Biochemist: The target is a transcriptional repressor from Bacillales, possibly just one domain of it: MMMNMAPVPDQYMDQLKARMEQCGIRWTKQRAAIINIFVVKGVGLLTAEEVFLAAKRKLPKLGMATVYRTLELCVKVRLLRKIFNDRTARYCLCPFEMNGDIHSL

The starting binder is a nanobody, numbered sequentially along its chain: QVQLVESGGGLVQPGGSLRLSCAASGSITGLLNFGWYRQAPGEQRESVASMNSNGLIAYADSVKGRFTISRDNAKNTVALQMNSLKPEDTAVYYCHALVQKGRIDRIYWGQGTQVTVSS

This is the structural model for those sequences.
Amino acid sequence: MMMNMAPVPDQYMDQLKARMEQCGIRWTKQRAAIINIFVVKGVGLLTAEEVFLAAKRKLPKLGMATVYRTLELCVKVRLLRKIFNDRTARYCLCPFEMNGDIHSL
Amino acid sequence: QVQLVESGGGLVQPGGSLRLSCAASGSITGLLNFGWYRQAPGEQRESVASMNSNGLIAYADSVKGRFTISRDNAKNTVALQMNSLKPEDTAVYYCHALVQKGRIDRIYWGQGTQVTVSS
């Protein structure tokens, strides 16, 4: 067998939750919904608007400002990476190190 | 320097299968994401399938259940098994890698390989 066992989306979400809480940041329903977009639809790089439209299907009252704040928070705590391409910010999941090693701030 | 080289494209009838392979030159350190994009004539390049360095896999909705991405770390290759091919899958398929180089992330693209699904 040449392949490692790949995490399933729910297991990956649990790991992301643990990492956010280890950074002292509360795991809210809105934050979970936004992060889940990257876990289930994280093919490629997503703009804030693409994330908003996808998450709003589950959370109709979700505002764009909440999406921006959540994306920037996730970049700050290294759950997401932010990449500029053609003056547009795009985001993707930041792979975490094995054993949960996180750089102190 | 990272070079990505695709292979396995070709002409196939609807319902057929193809296996694309992507080989990376040298060792890749700092790999964040590895995967496949495609572009049909007159359309924007779209993501098809990806795998991050933790092994999390995601697919575009249009290919779920038909395409499978896999990785061989020993051979430094990524493959895309494409089953139940449809004319809508006709496109140039590109391998891509997102790599952290120090404080910058770099995107590498392969040259592309043509996949044509036609009777």

Where does it sit?

Structural biologist: On a surface that includes the target's helical Tyr12, strand residues Arg81 and Ile83, and loop residues Gly42, Val43 and Pro95. All structures and binding effects here are computed, and would need experiments to confirm them.

Biochemist: The first step takes the binder's leucine 32 to tyrosine, in CDR1. What happens?

Structural biologist: The leucine rests against target Arg81 and Pro95. With tyrosine, predicted binding is stronger, and this becomes the incumbent, the design to beat. The ring keeps those neighbours and reaches target Cys92, while the pose shifts and CDR3 gains contacts with target Leu45 and Ile83. A flat aromatic face plausibly suits the proline ring and the arginine side chain.

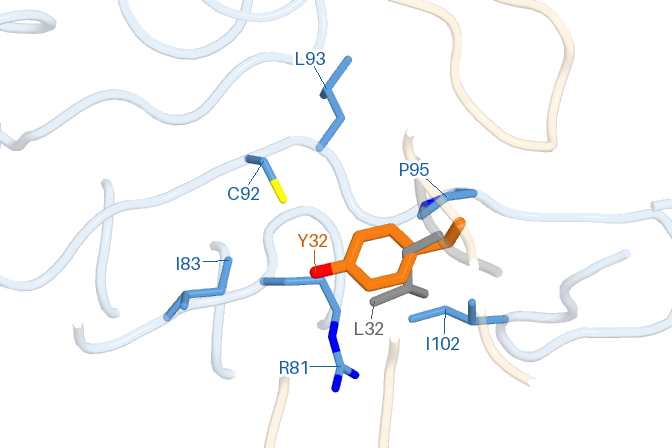
Leucine 32 to tyrosine near target Arg81, Cys92 and Pro95, with the old side chain gray, the new one orange and target residues blue. Here and below, any dashes link polar atoms that lie close in one sampled model; the description keeps to bonds found in a majority of the models.

Biochemist: What about alanine 58 to isoleucine, in CDR2?

Structural biologist: The alanine lies against target Gly42. Predicted binding is much weaker, with no reliable pose. A branched side chain may not fit so close to the target's backbone.

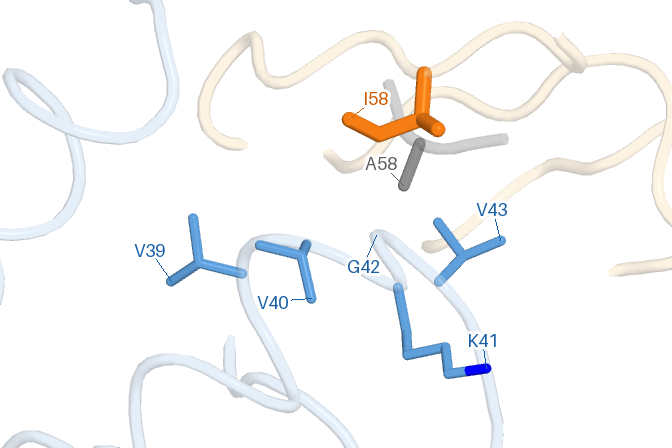
Alanine 58 to isoleucine beside target Gly42 and Val43.

Biochemist: And asparagine 33 to arginine, in CDR1?

Structural biologist: The asparagine touches target Val43 and hydrogen bonds to its backbone. Arginine makes predicted binding much stronger and is carried forward. It bonds to the backbone of target Gly42, Val43 and Gly44 and lies against Leu45 and Cys92. Its length and hydrogen-bond donors probably suit a loop offering backbone carbonyls. Binder Tyr32 loses its Cys92 contact, while Phe34 and Ser53 now reach target Leu105.

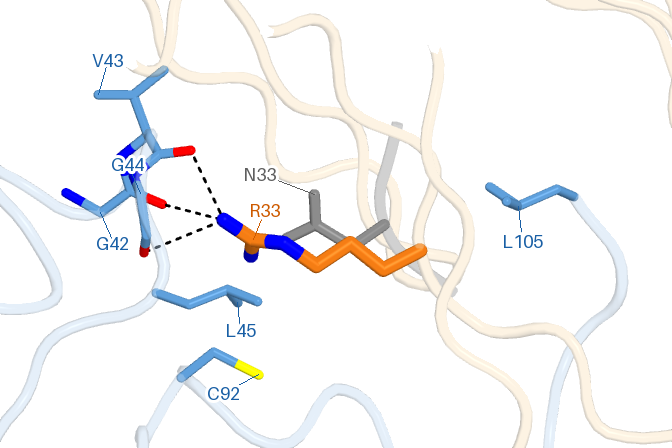
Asparagine 33 to arginine with target Gly42, Val43, Gly44, Leu45 and Cys92.

Biochemist: How about glycine 55 to phenylalanine in CDR2, together with leucine 98 to alanine in CDR3?

Structural biologist: The glycine only grazes target Ala6 and Pro7, whereas the leucine sits on target Leu45 and Ile83. The pair gives much weaker predicted binding and no dependable pose. Lost hydrophobic contact or a strained CDR2 turn could be responsible; this step cannot separate them.

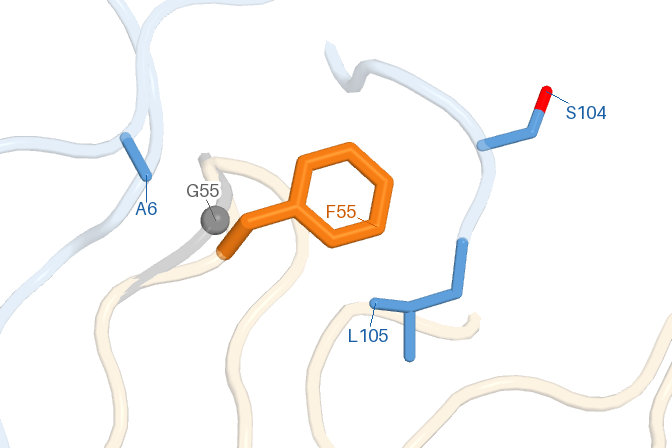
Glycine 55 to phenylalanine, superposed on the earlier pose, near target Ala6, Ser104 and Leu105.

Biochemist: What does serine 53 to tryptophan do in CDR2?

Structural biologist: The serine hydrogen bonds to the backbone of target His103 and touches Leu105. Predicted binding becomes much weaker, and the model cannot place the binder with confidence. The indole probably crowds a spot suited to a small polar group.

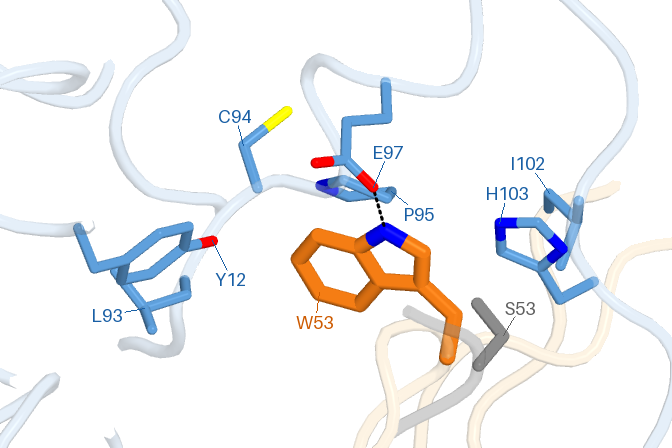
Serine 53 to tryptophan near target Pro95, Ile102 and His103.

Biochemist: Then asparagine 52 to tyrosine with tyrosine 59 to histidine, both in CDR2?

Structural biologist: The asparagine brushes target Leu93, Pro95 and Leu105, and the tyrosine at 59 hardly meets Val43. Together they give stronger predicted binding, so both enter the incumbent. Binder Tyr52 lies against target Cys92, Leu93 and Pro95 and hydrogen bonds to the Leu93 backbone, while His59 stays peripheral. The new ring may fill underused space, but neither mutation is tested alone. Elsewhere, binder Lys101 gains a backbone hydrogen bond to target Arg81, and Asn54 loses its bond to target Tyr12.

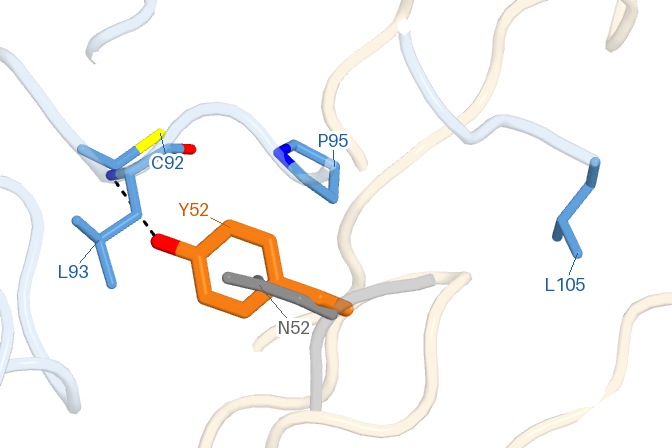
Asparagine 52 to tyrosine with target Cys92, Leu93 and Pro95.

Biochemist: In CDR3, what about lysine 101 to glutamine plus arginine 103 to tyrosine?

Structural biologist: The lysine has that backbone bond to target Arg81. The arginine forms a salt bridge with target Glu72, although it also sits near the positive Lys82. Predicted binding is much weaker, and no trustworthy pose emerges. Losing the salt bridge may outweigh any relief from repulsion, though the mutation at 101 could also contribute.

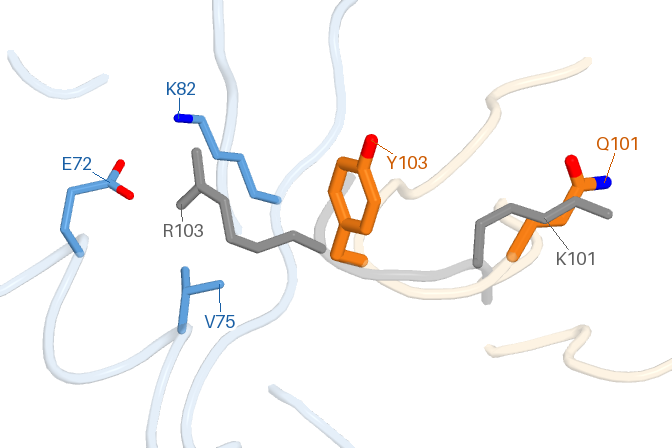
Arginine 103 to tyrosine and lysine 101 to glutamine, superposed on the earlier pose, near target Glu72, Val75 and Lys82.

Biochemist: And tyrosine 32 to leucine, the starting residue?

Structural biologist: The tyrosine now contacts target Arg81, Pro95 and Ser104. Going back leaves predicted binding much weaker, without a convincing pose. Leucine allows a pose in the starting design, so the interface may have come to depend on the broader ring.

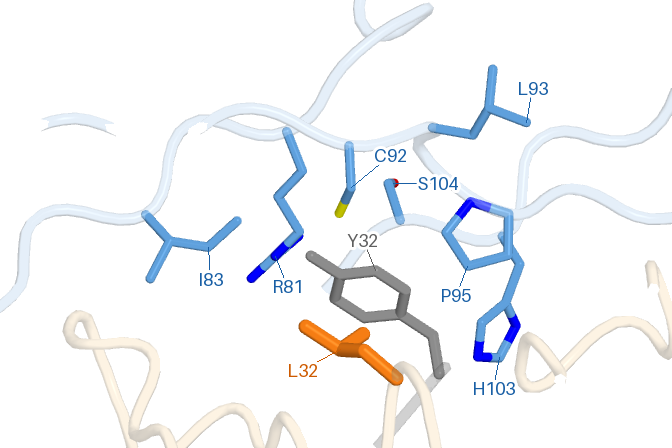
Tyrosine 32 to leucine near target Arg81, Pro95 and Ser104.

Biochemist: What happens with serine 53 to aspartate?

Structural biologist: In this incumbent, the serine hydrogen bonds with both the backbone and side chain of target His103 and nestles against Ser104. Predicted binding turns out much weaker. Aspartate loses those bonds and only skims target Pro95, and binder Leu31 comes away from target Leu105. A carboxylate cannot donate a hydrogen bond as a hydroxyl does, which may explain it.

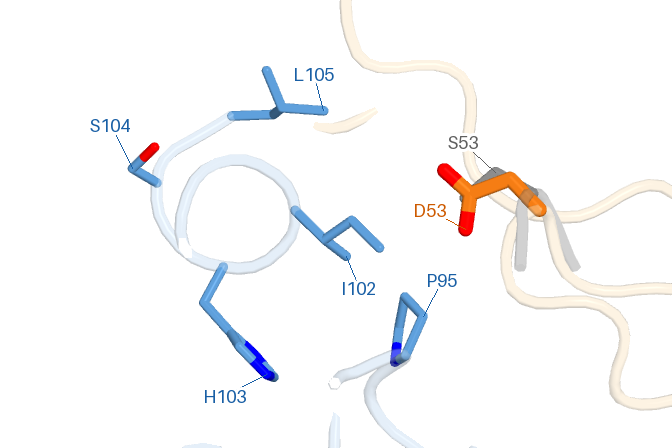
Serine 53 to aspartate near target Pro95, His103 and Ser104.

Biochemist: How does isoleucine 107 to phenylalanine fare, in CDR3?

Structural biologist: The isoleucine lightly touches target Leu45, Ile83, Phe84 and Asn85. Here predicted binding is weaker. The ring does settle on Leu45, but binder Ala58 loses target Gly42 and Lys101 loses its bond to Arg81. The added bulk may buy a local contact by disturbing others.

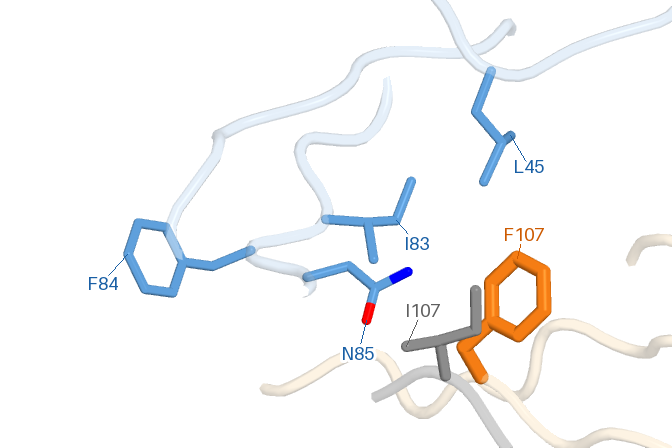
Isoleucine 107 to phenylalanine with target Leu45, Ile83, Phe84 and Asn85.

Biochemist: And serine 53 to lysine?

Structural biologist: This again replaces the hydroxyl bonded to target His103. Predicted binding is weaker. Lysine finds no lasting partner, and binder Leu31 again loses target Leu105. With tryptophan and both charges disfavoured, the position seems to need something small and neutral.

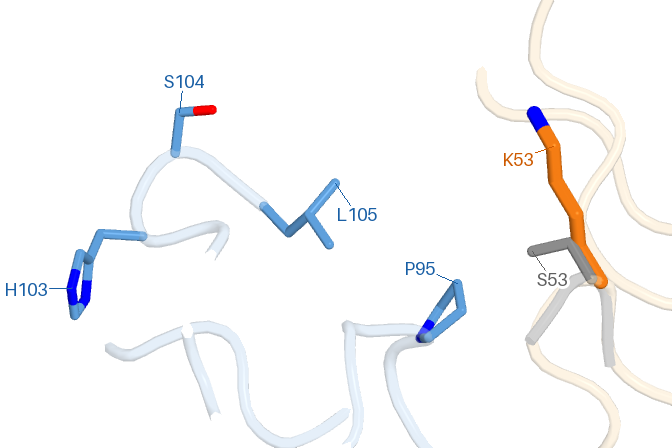
Serine 53 to lysine near target His103, Ser104 and Leu105.

Biochemist: What about leucine 98 to phenylalanine?

Structural biologist: The leucine spans target Leu45 and Ile83. The result is much weaker predicted binding, with no pose the model trusts. Phenylalanine is also hydrophobic, so its size and rigidity are the likelier problem.

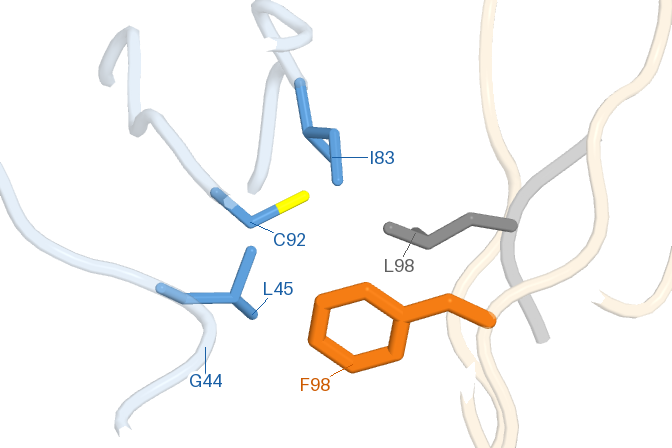
Leucine 98 to phenylalanine beside target Leu45 and Ile83.

Biochemist: And tyrosine 32 to arginine?

Structural biologist: That replaces the ring lying against target Arg81, Pro95 and Ser104. Predicted binding is much weaker, and the binder's placement is uncertain. Like leucine, arginine lacks the aromatic face, and it would probably also put positive charge beside target Arg81.

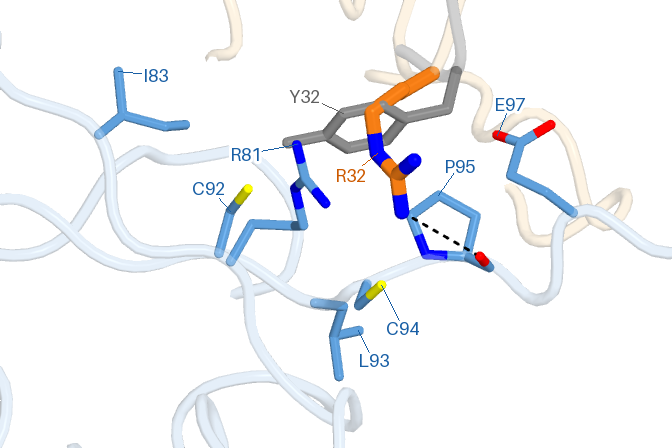
Tyrosine 32 to arginine near target Arg81, Cys92 and Pro95.

Biochemist: What if tyrosine 32 to leucine comes with glutamine 100 to tyrosine, in CDR3?

Structural biologist: The tyrosine at 32 has those same partners, and the glutamine touches target Ile102. This combination has much weaker predicted binding and no settled pose. Leucine at 32 does that alone, so we learn only that a ring at 100 does not compensate.

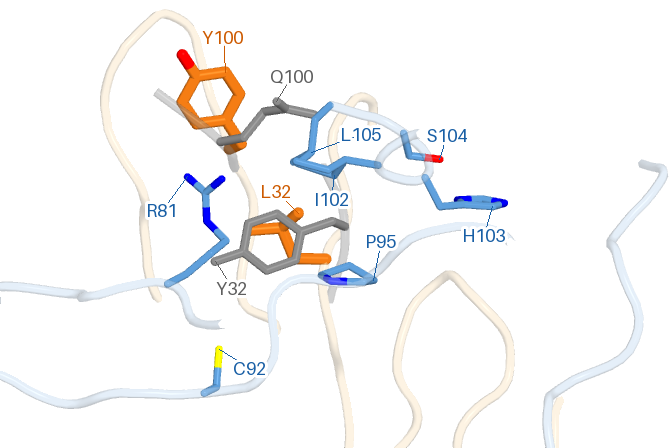
Tyrosine 32 to leucine and glutamine 100 to tyrosine near target Arg81, Pro95 and Ile102.

Biochemist: How about serine 53 to tyrosine with asparagine 54 to isoleucine?

Structural biologist: Both original residues hydrogen bond to target His103, the asparagine through its backbone, and the asparagine also touches Pro95. Predicted binding comes out much weaker. The binder adopts a different pose, with Tyr53 against target Met3, Gly42, Val43 and Leu93, and Ile54 against Arg19, Leu79, Leu93 and Cys94. These contacts apparently do not replace the arrangement around His103, though the mutations' separate shares are unknown.

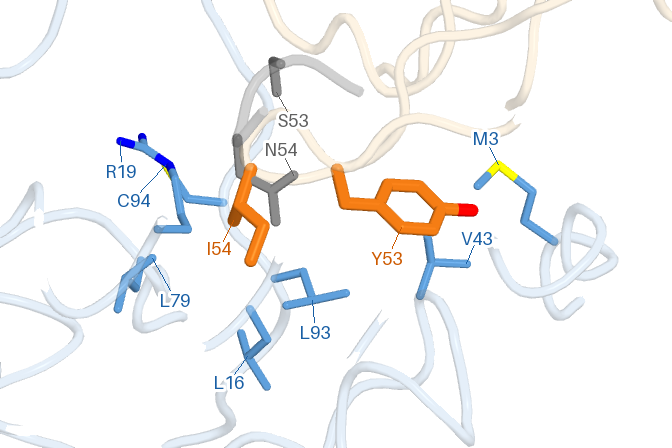
Serine 53 to tyrosine and asparagine 54 to isoleucine, with the two binders superposed, near target Met3, Arg19, Val43 and Leu93.

Biochemist: And leucine 98 to valine?

Structural biologist: The leucine, as before, rests on target Leu45 and Ile83. With valine, predicted binding is weaker. It keeps both partners, but binder Ile104 loses target Ile83 and Lys101 loses its bond to Arg81. A shorter side chain may seat CDR3 differently. Taken with phenylalanine, this suggests leucine is about the size that fits.

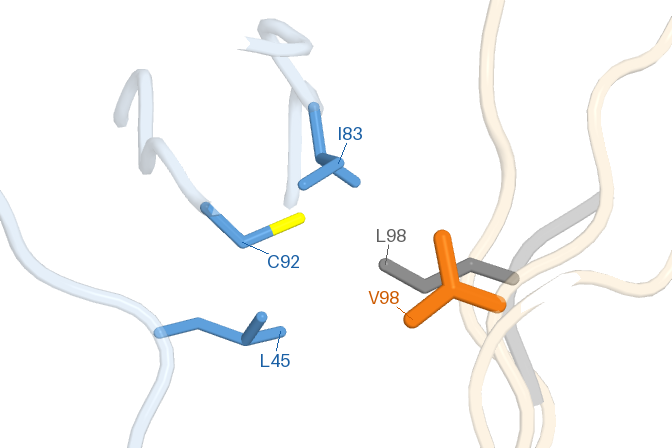
Leucine 98 to valine with target Leu45, Ile83 and Cys92.

Biochemist: What about leucine 31 to tyrosine in CDR1, with aspartate 105 to glycine in CDR3?

Structural biologist: The leucine touches target Leu105 and shares a backbone hydrogen bond with it. The aspartate forms a salt bridge with target Arg81, lies against Ile83 and pairs with the Lys82 backbone. Predicted binding is much weaker. The pose shifts, binder Tyr31 has no stable contact, and Gly105 scarcely reaches Ile83. Two anchors appear to go at once, so neither mutation can be singled out.

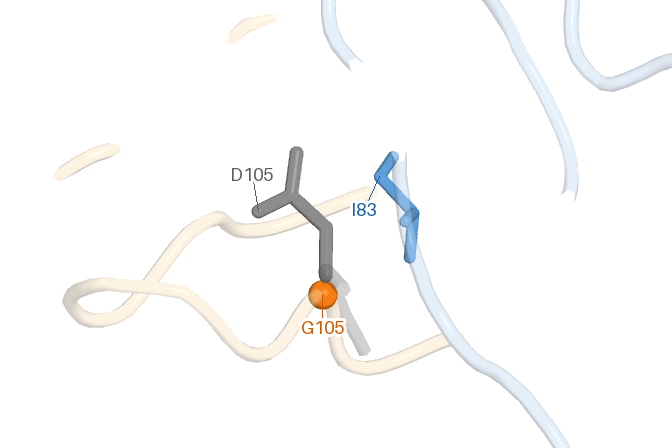
Aspartate 105 to glycine, with the two binders superposed, beside target Ile83.

Biochemist: Which design comes out best overall?

Structural biologist: The incumbent from the sixth step, carrying leucine 32 to tyrosine, asparagine 33 to arginine, asparagine 52 to tyrosine and tyrosine 59 to histidine. Its predicted binding is much stronger than the starting design's, although confidence in the modelled interface is only moderate. Its sequence is: QVQLVESGGGLVQPGGSLRLSCAASGSITGLYRFGWYRQAPGEQRESVASMYSNGLIAHADSVKGRFTISRDNAKNTVALQMNSLKPEDTAVYYCHALVQKGRIDRIYWGQGTQVTVSS

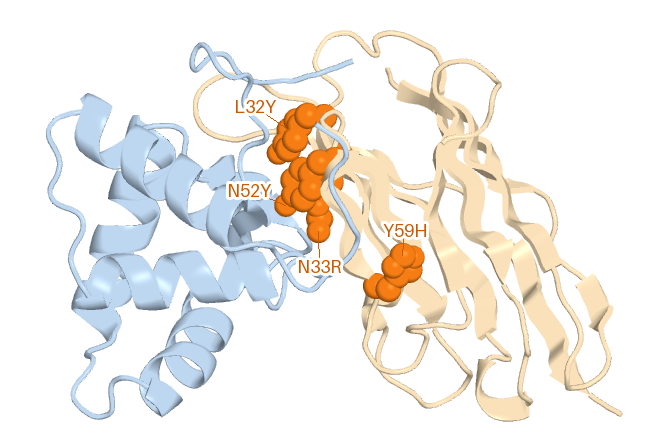
The whole final complex, with the target pale blue, the binder pale orange and side chains that differ from the start as orange spheres.

Biochemist: So what does this target want from a binder?

Structural biologist: The predictions favor arginine at binder position 33, bonding to the target's backbone from Gly42 to Gly44, and tyrosine at 32, against target Arg81 and Pro95. They favor a small neutral hydroxyl at 53 for target His103, and leucine at 98 for target Leu45 and Ile83. Support is less direct for binder Tyr52 against target Cys92, Leu93 and Pro95, for Leu31 against target Leu105, and for the salt bridges from binder Arg103 to target Glu72 and binder Asp105 to target Arg81, since those positions change only in paired mutations.

On the binder, the predictions argue against giving up the ring at 32, putting bulk or charge at 53, enlarging Ala58 or Ile107, and moving to a larger or smaller side chain at 98.